Antibody variants against a Paenimyroides lipocalin-like protein

The target is a lipocalin-like domain-containing protein from Paenimyroides: MKKLLLLFAFISLISCTSEENFKRADISGEWKMTAYLGFVPELPQIEKGSVVWNIGATNISMTNNSEHAYVSQEGTFSYLWLNAETILINYPDFPGYYKVNLLDGKLRLTRTVQPGTPEVSDQPVLEFEK

We start from this antibody Fv, with each chain numbered sequentially: VH: QVQLVQSGAEVKKPGSSVKVSCKASGYGVLTYYLHWVRQAPGQGLEWMGWIIMVFGTAQYNEKFKGRVTITADKSTSTAYMELSSLRSEDTAVYYCARWGDNFKYWGQGTTVTVSS VL: DIQMTQSPSSLSASVGDRVTITCKASQNIKNGLAWYQQKPGKAPKSLISSANTLASGVPSRFSGSGSGTDFTLTISSLQPEDFATYFCQQYRTYYWTFGQGTKVEIK

Backbone model:
């Protein structure tokens, strides 16, 4: 009984790691920012193509030719998945956690606190299209 | 469950260095911010810096700039805080700490005594 | 840097008393504030996060309030195990800063 229960729990643990690949959205490719929904006095107008993220397997290359420096960093940064819905981007001064939502070809990244940290309000949302 | 286990107490002379270790286990050990905080006798807590072990990315309180180095060995899930040019005011309990499960996990603390 | 200022630095109280400790931030930290209890020789213990959310297993006599720059920890009816040092911490940034602490002593 206990050994069978432990084996089932161990199999469930392995299944959880396999579920990681099944549930991850494919966010690779060139993404053009369409909105920055942050806590700012006026929401910025972002011309499509002025802010571009090229998302590879382990890196994101970010170009920001908009008039709004705060909507995106510039450069190439490593990133990784923490779980099926959260990535960590390695900005040198302040690595950041983002919740990932991909629906109907639209990518939404919600900046969040470290998982398991109490949330603080007014975190920016980034929206992208290809 | 998250556990943070630190190295033992140290007695050091002024001008020397100390390297305190923090072995982490549990979820998010490599990808979560691990902080170093110290507390001098009878005083409050003072933040020293943080590291994310998987990247080795670290930042420091400006007060300690040039004297503190925070590193990690991600193969053993162990972070290190090294403080150089020790002074008597560096006598303190040194903690590693991180967020998890809506509260903070703390190491047991490492007492460093700097005396001539 | 965000400075955190606690008051009072110490207080004397009796079992059953209502205890109030305040914490001021030098700039708006919204609800990114935590409260801790620390007894001599021990690591801090989490009491409250997000200004007003009790940590698991913390008695309901503890409560927190405030947002922005002004925050309060209240112990509604002090118990013998509550004699300790209490401090606040901002975590709005990952460059943590702490209040100086408030020592609650038996009268």
């Amino acid at each position: 009984m206990k050994k069978l229960l432990l084996l089932f729990a161990f199999i469930s643990l392995i299944s959880c790691t396999s579920e990681e690949n099944f549930k991850r959205a494919d966010i690779s490719g060139e993404w053009k920012m369409t909105a920055y929904l942050g806590f700012v006095p006026e929401l910025p107008q972002i011309e499509k193509g002025s802010v571009v993220w090229n998302i590879g397997a382990t890196n994101i290359s970010m170009t920001n030719n908009s008039e709004h420096a705060y909507v995106s960093q510039e450069g190439t940064f490593s990133y990784l998945w923490l779980n099926a819905e959260t990535i960590l981007i390695n900005y040198p001064d302040f690595p950041g956690y983002y919740k990932v939502n991909l629906l109907d070809g639209k990518l939404r990244l919600t900046r969040t606190v470290q998982p398991g940290t109490p949330e603080v309000s007014d975190q920016p949302v980034l929206e992208f299209e290809k | 469950q998250v556990q943070l286990v630190q190295s033992g107490a140290e007695v050091k002379k002024p001008g020397s260095s100390v390297k305190v270790s923090c072995k982490a286990s549990g979820y998010g050990v490599l990808t979560y911010y691990l902080h170093w905080v110290r507390q001098a006798p009878g005083q409050g807590l003072e933040w020293m810096g943080w590291i994310i072990m998987v990247f080795g990315t670290a930042q420091y309180n400006e007060k300690f700039k040039g004297r503190v180095t925070i590193t990690a060995d991600k193969s053993t899930s162990t972070a290190y805080m090294e403080l150089s040019s020790l002074r008597s005011e560096d006598t303190a309990v040194y903690y590693c700490a991180r967020w998890g499960d809506n509260f903070k996990y703390w190491g047991q603390g490492t007492t460093v005594t700097v005396s001539s | 840097d965000i400075q955190m200022t606690q008051s009072p630095s110490s207080l004397s109280a009796s079992v059953g008393d209502r205890v109030t400790i305040t914490c001021k931030a030098s700039q708006n930290i919204k609800n990114g504030l935590a409260w801790y209890q620390q007894k001599p020789g021990k690591a801090p213990k989490s009491l409250i996060s997000s200004a007003n959310t009790l940590a698991s297993g913390v008695p309901s006599r503890f409560s927190g309030s405030g947002s922005g720059t002004d925050f309060t920890l209240t112990i509604s009816s002090l118990q013998p195990e509550d004699f300790a040092t209490y401090f606040c911490q901002q975590y709005r940034t990952y460059y943590w800063t702490f209040g100086q602490g408030t020592k609650v002593e038996i009268k």

Structures and outcomes alike come from computer prediction, not from laboratory measurement.

Trial 1. Heavy-chain Y33F, in CDR-H1, gives a poorer predicted binder than the starting design. The tyrosine rests against target Pro95 and Tyr97, and its backbone hydrogen-bonds to target Gln114. Phenylalanine lacks only the hydroxyl, which suggests that this group matters, but the variant cannot be placed reliably enough to show how. We keep the starting design.

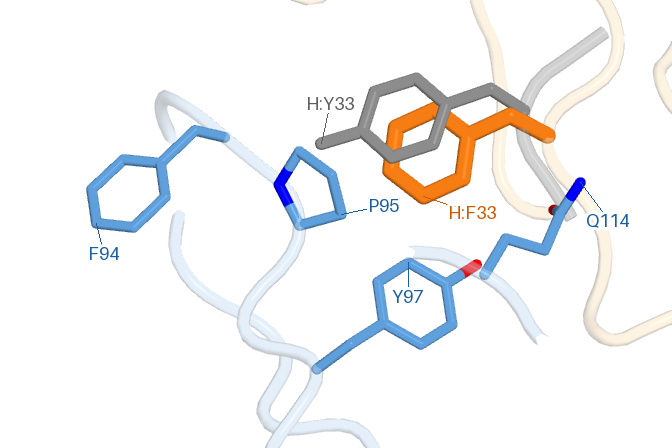
Heavy-chain Y33F beside target Pro95, Tyr97 and Gln114, with the old side chain gray, the new one orange and target residues blue. In every panel, a dashed line is a polar contact in that particular model; a bond that most other predictions lack is treated as absent in the text.

Trial 2. With heavy-chain K104L/light-chain Y94S, predicted affinity is much higher. Heavy-chain position 104, in CDR-H3, has no lasting contact as either lysine or leucine. In CDR-L3, serine gives up the tyrosine's hydrogen bond to the backbone of target Gln114. The gains come nearby: light-chain Asn31 meets target Val120, light-chain Arg92 meets target Phe39, and light-chain Tyr91 hydrogen-bonds to the backbone of target Pro118. The loops may settle differently, though neither substitution can be credited alone. Both are carried forward.

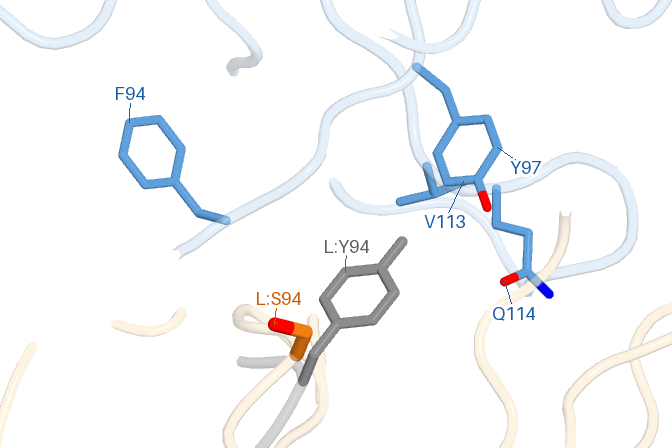
Light-chain Y94S with target Phe94, Tyr97, Val113 and Gln114.

Trial 3. Heavy-chain T31V/Q59H is expected to be a much weaker binder than the best design so far. In CDR-H1, valine preserves the threonine's packing against target Leu80 and Leu82 and its backbone bond to target Tyr97. In CDR-H2, glutamine hydrogen-bonds to target Asp93 and the backbone of target Pro92, whereas histidine only grazes the aspartate. Losing the amide is the likelier cause, although the substitutions are not separated. Neither stays.

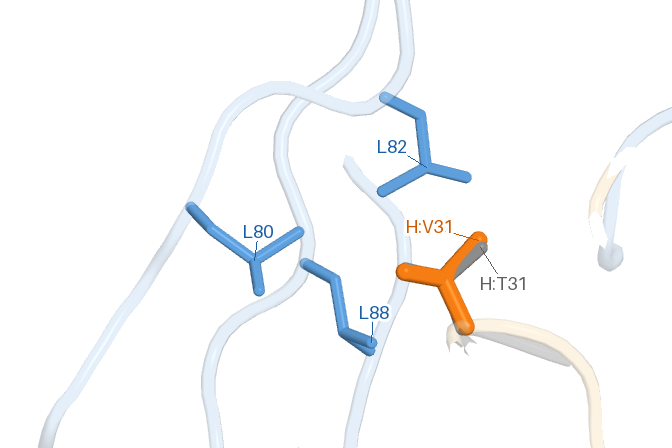
Heavy-chain T31V near target Leu80, Leu82 and Leu88.

Trial 4. The modelled interface deteriorates sharply under heavy-chain Y33F/Q59F, and we drop the pair. Heavy-chain Phe33 still lies against target Pro95 and Tyr97, but lacks the hydrogen bond that tyrosine makes to the proline's backbone in the best design so far. Heavy-chain Phe59 likewise touches target Asp93 without the glutamine's hydrogen bonds, and the light-chain contacts gained in trial 2 disappear. Packing alone seems insufficient on this target loop, whose oxygen atoms favor polar partners.

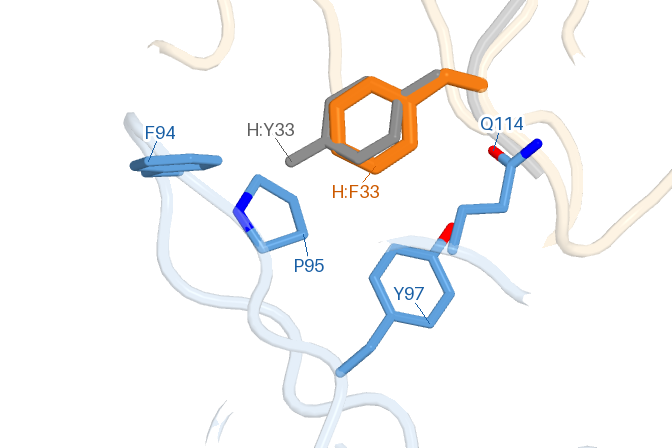
Heavy-chain Y33F among target Phe94, Pro95, Tyr97 and Gln114.

Trial 5. For light-chain K30G, in CDR-L1, the predicted effect is positive. Lysine packs against target Phe39 and forms a salt bridge with target Asp122; glycine makes no persistent contact. In exchange, light-chain Asn28 reaches target Phe39 and light-chain Thr93 reaches target Phe94. Perhaps a small, flexible residue lets its neighbors fit well enough to outweigh the salt bridge. Glycine joins the best design so far.

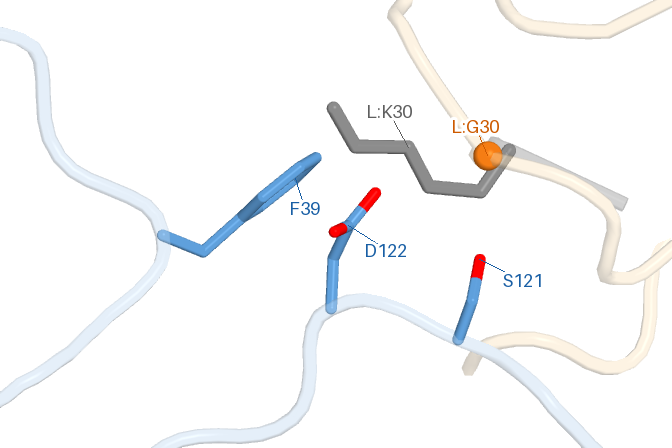
Light-chain K30G with target Phe39, Ser121 and Asp122.

Trial 6. Light-chain Y91D, in CDR-L3, makes a far poorer predicted binder. Tyrosine lies across target Thr117, Pro118 and Val120 and hydrogen-bonds to the proline's backbone. Aspartate holds none of these contacts, and light-chain Asn31 also loses its bonds to target Ser121. A short, charged side chain probably suits this largely nonpolar patch badly, so tyrosine remains.

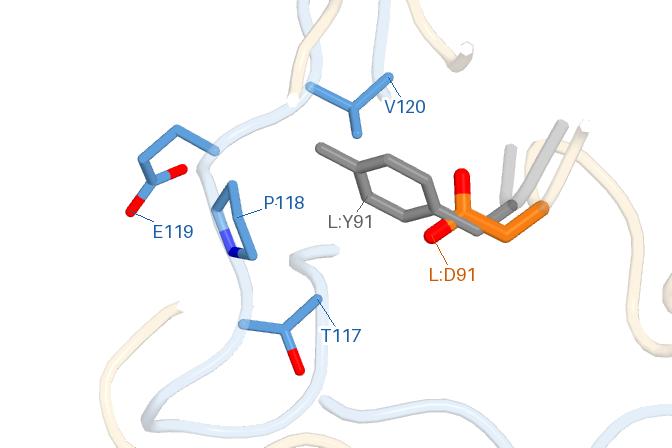
Light-chain Y91D beside target Thr117, Pro118, Glu119 and Val120.

Trial 7. After heavy-chain F55M, in CDR-H2, predicted affinity is much lower. Phenylalanine covers Ser78, Leu80 and Leu88 on the target's strands, along with target Asn90. Methionine is hydrophobic too, but its flexible chain may be a poor replacement for a broad, flat ring. The variant's placement is too uncertain to check that idea. We retain phenylalanine.

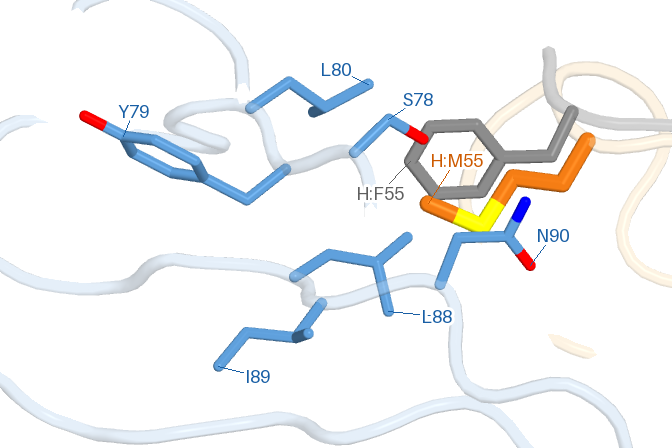
Heavy-chain F55M with target Ser78, Leu80, Leu88 and Asn90.

Trial 8. Light-chain Y91F/R92L has a strongly negative predicted effect and is set aside. Phenylalanine keeps the packing against target Pro118 and Val120, but loses target Thr117 and the hydrogen bond to the proline's backbone. Arginine lies against target Phe39 and Val120 and bonds to the backbone of target Ser121 and Asp122; leucine merely brushes the valine. Both substitutions remove hydrogen-bond donors from CDR-L3, a plausible cost that we cannot divide between them.

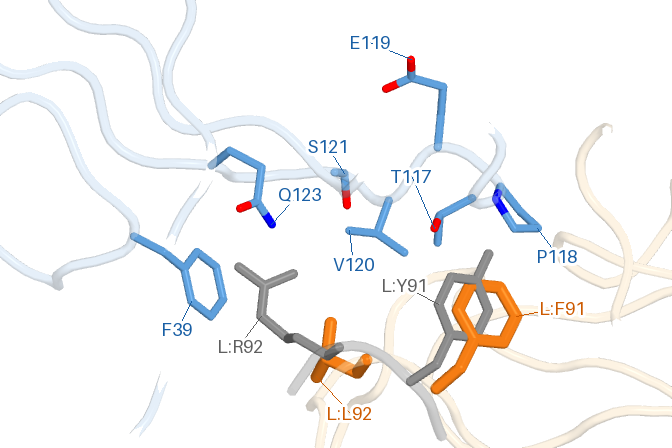
Light-chain Y91F/R92L near target Phe39, Thr117, Pro118, Val120 and Ser121.

Trial 9. Heavy-chain Y33R is expected to be a much weaker binder. Arginine keeps the hydrogen bonds to target Pro95 and Gln114 and still touches target Tyr97, but no longer packs against the proline. Heavy-chain Gln59 also loses its bonds to target Pro92 and Asp93. Together with the phenylalanine variants, this suggests that the site needs both ring and donor. Tyrosine supplies both, and it stays.

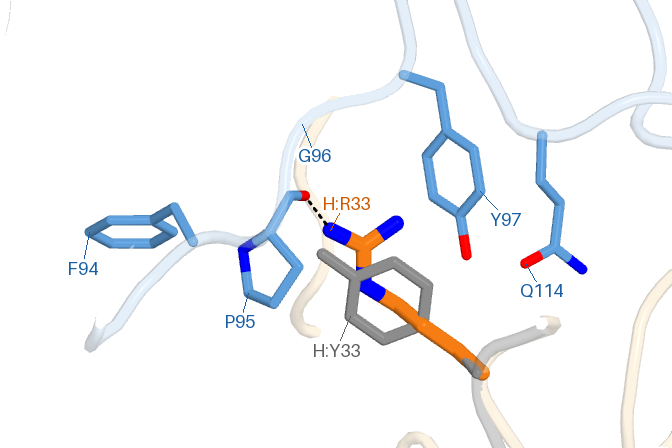
Heavy-chain Y33R with target Phe94, Pro95, Tyr97 and Gln114.

Trial 10. With heavy-chain W50M/I52V, both in CDR-H2, the modelled interface deteriorates. Tryptophan spans target Asp93 and Pro95, while methionine reaches only the proline. Isoleucine bridges target Leu88 and Pro95, while valine hardly reaches the leucine. Heavy-chain Gln59 loses its hydrogen bonds again. The smaller side chains probably underfill this region, though either could be responsible, and neither is kept.

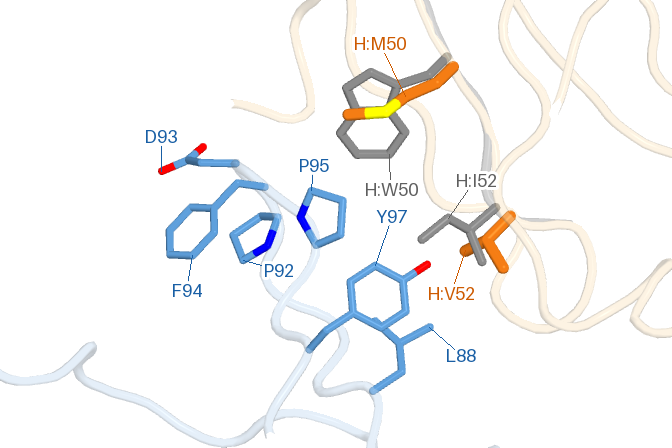
Heavy-chain W50M/I52V beside target Leu88, Asp93 and Pro95.

Trial 11. Heavy-chain Y27V, in CDR-H1, yields a better predicted binder. Tyrosine only skims target Pro115 and Gly116, and valine has no regular contact at all. Heavy-chain Gly100 gains a backbone-to-backbone hydrogen bond with target Gly116, while heavy-chain Tyr32 loses its bond to the backbone of target Pro115. The benefit looks indirect, perhaps because less bulk at the edge lets CDR-H3 sit closer. We carry valine forward.

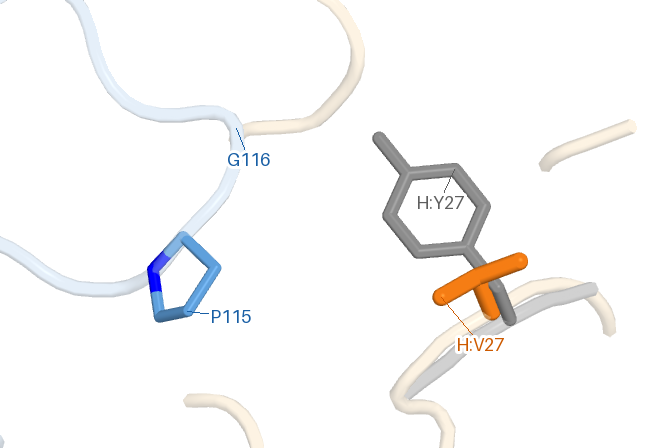
Heavy-chain Y27V near target Pro115 and Gly116.

Trial 12. For heavy-chain I52N/light-chain N28K, predicted affinity is far lower, and both are discarded. In the best design so far, the isoleucine contacts target Leu88 and Pro95, and light-chain Asn28 contacts target Phe39. No dependable arrangement emerges for the variant, so its contacts are unknown. Placing polar or charged groups against these hydrophobic residues could be costly at either site.

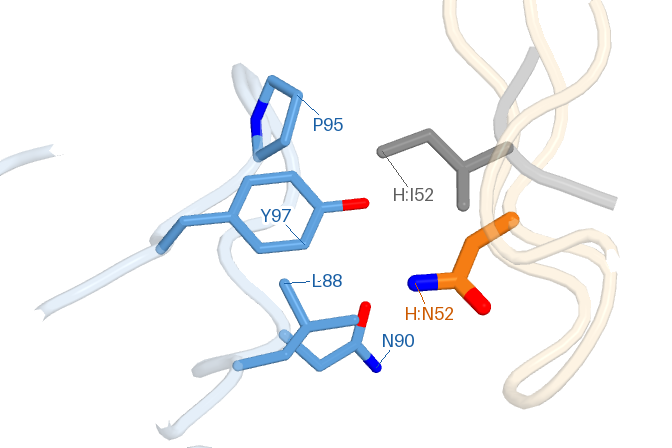
Heavy-chain I52N with target Leu88, Asn90, Pro95 and Tyr97.

Trial 13. With heavy-chain Y32R, in CDR-H1, the predicted effect is large and negative. Arginine preserves the tyrosine's packing against target Gln114 and Pro115 and even adds a hydrogen bond to the proline's backbone. But heavy-chain Trp50, Ile52 and Phe55 lose contact with target Asp93, Leu88 and Ser78, respectively. Accommodating arginine appears to shift the antibody at the expense of CDR-H2, so we keep tyrosine.

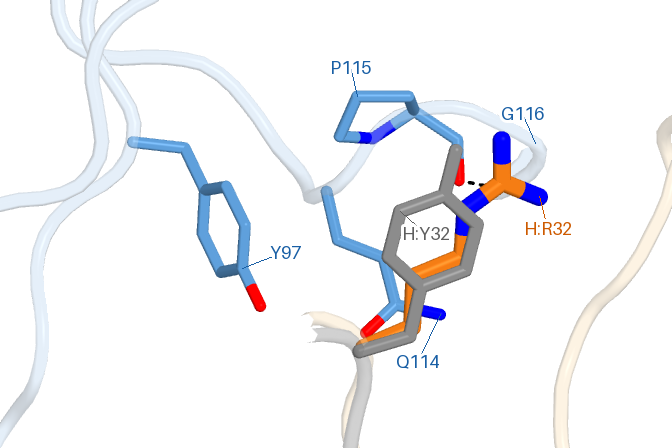
Heavy-chain Y32R near target Gln114 and Pro115, with the old binder superimposed on the new pose.

Trial 14. Light-chain S49R, a framework substitution, is expected to give a weaker binder. Serine and arginine both touch target Pro118. With arginine, however, light-chain Tyr91 loses its hydrogen bond to that proline, and light-chain Asn31 and Thr93 part from target Val120 and Phe94. Although heavy-chain Thr31 gains contact with target Leu82, the long, charged side chain may disturb the light chain's fit. Serine remains.

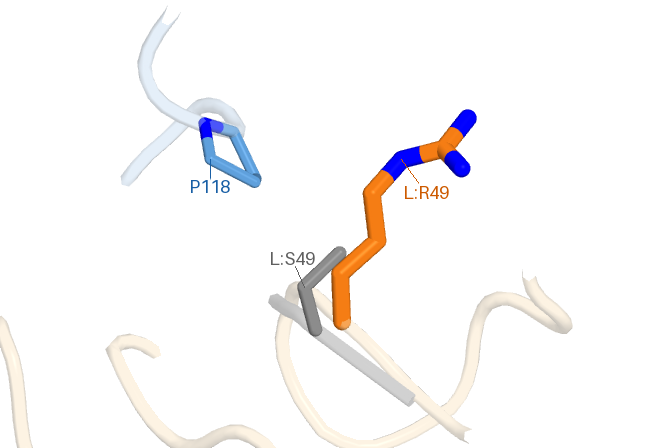
Light-chain S49R beside target Pro118.

Trial 15. Under heavy-chain Q59V, the modelled interface deteriorates greatly, so glutamine stays. Valine still touches target Asp93 but cannot hydrogen-bond to it or to the backbone of target Pro92. Heavy-chain Tyr33, Phe55 and Thr57 also lose some packing. Here the position changes alone, supporting the inference from histidine and phenylalanine that the glutamine's amide helps anchor CDR-H2.

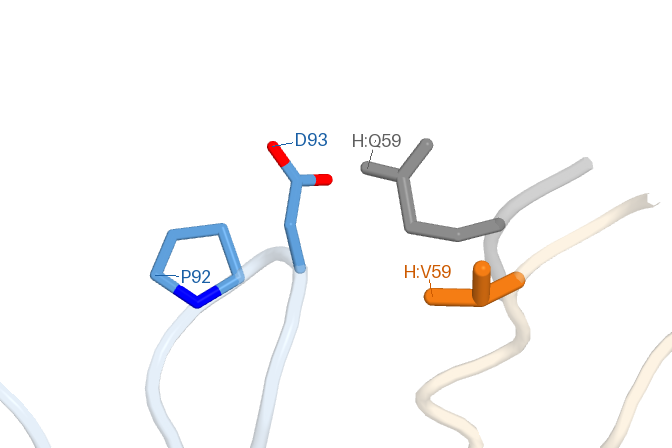
Heavy-chain Q59V with target Pro92 and Asp93.

The best design overall comes from trial 11 and carries heavy-chain Y27V/K104L and light-chain K30G/Y94S. Its interface is modelled with confidence, and its predicted affinity is much higher than at the start.

Its sequence is: VH: QVQLVQSGAEVKKPGSSVKVSCKASGVGVLTYYLHWVRQAPGQGLEWMGWIIMVFGTAQYNEKFKGRVTITADKSTSTAYMELSSLRSEDTAVYYCARWGDNFLYWGQGTTVTVSS VL: DIQMTQSPSSLSASVGDRVTITCKASQNIGNGLAWYQQKPGKAPKSLISSANTLASGVPSRFSGSGSGTDFTLTISSLQPEDFATYFCQQYRTSYWTFGQGTKVEIK

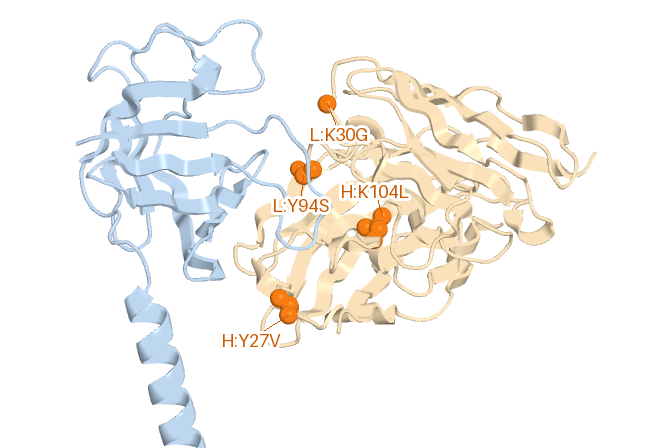
The whole final complex, with the target pale blue, the binder pale orange and side chains that differ from the start as orange spheres.

So what does this target want from a binder? Around target Leu80, Leu88 and Pro95, the predictions favor substantial hydrophobic side chains: heavy-chain Trp50, Ile52 and Phe55. Along the target's loops, they favor residues that both pack and donate hydrogen bonds: heavy-chain Tyr33 at target Pro95, heavy-chain Gln59 at target Pro92 and Asp93, and light-chain Tyr91 and Arg92 from target Thr117 to Asp122. The backbone of CDR-H3 adds bonds to target Gln114 and Gly116, though the residues making them are not varied here.

Beside these anchors, the predictions favor small residues: valine at heavy-chain 27, glycine at light-chain 30 and serine at light-chain 49, with light-chain Ser94 supported only together with heavy-chain Leu104. They argue against shrinking the hydrophobic side chains of CDR-H2, stripping donors from the anchors, or introducing charge at heavy-chain 32 and 33 or light-chain 49 and 91.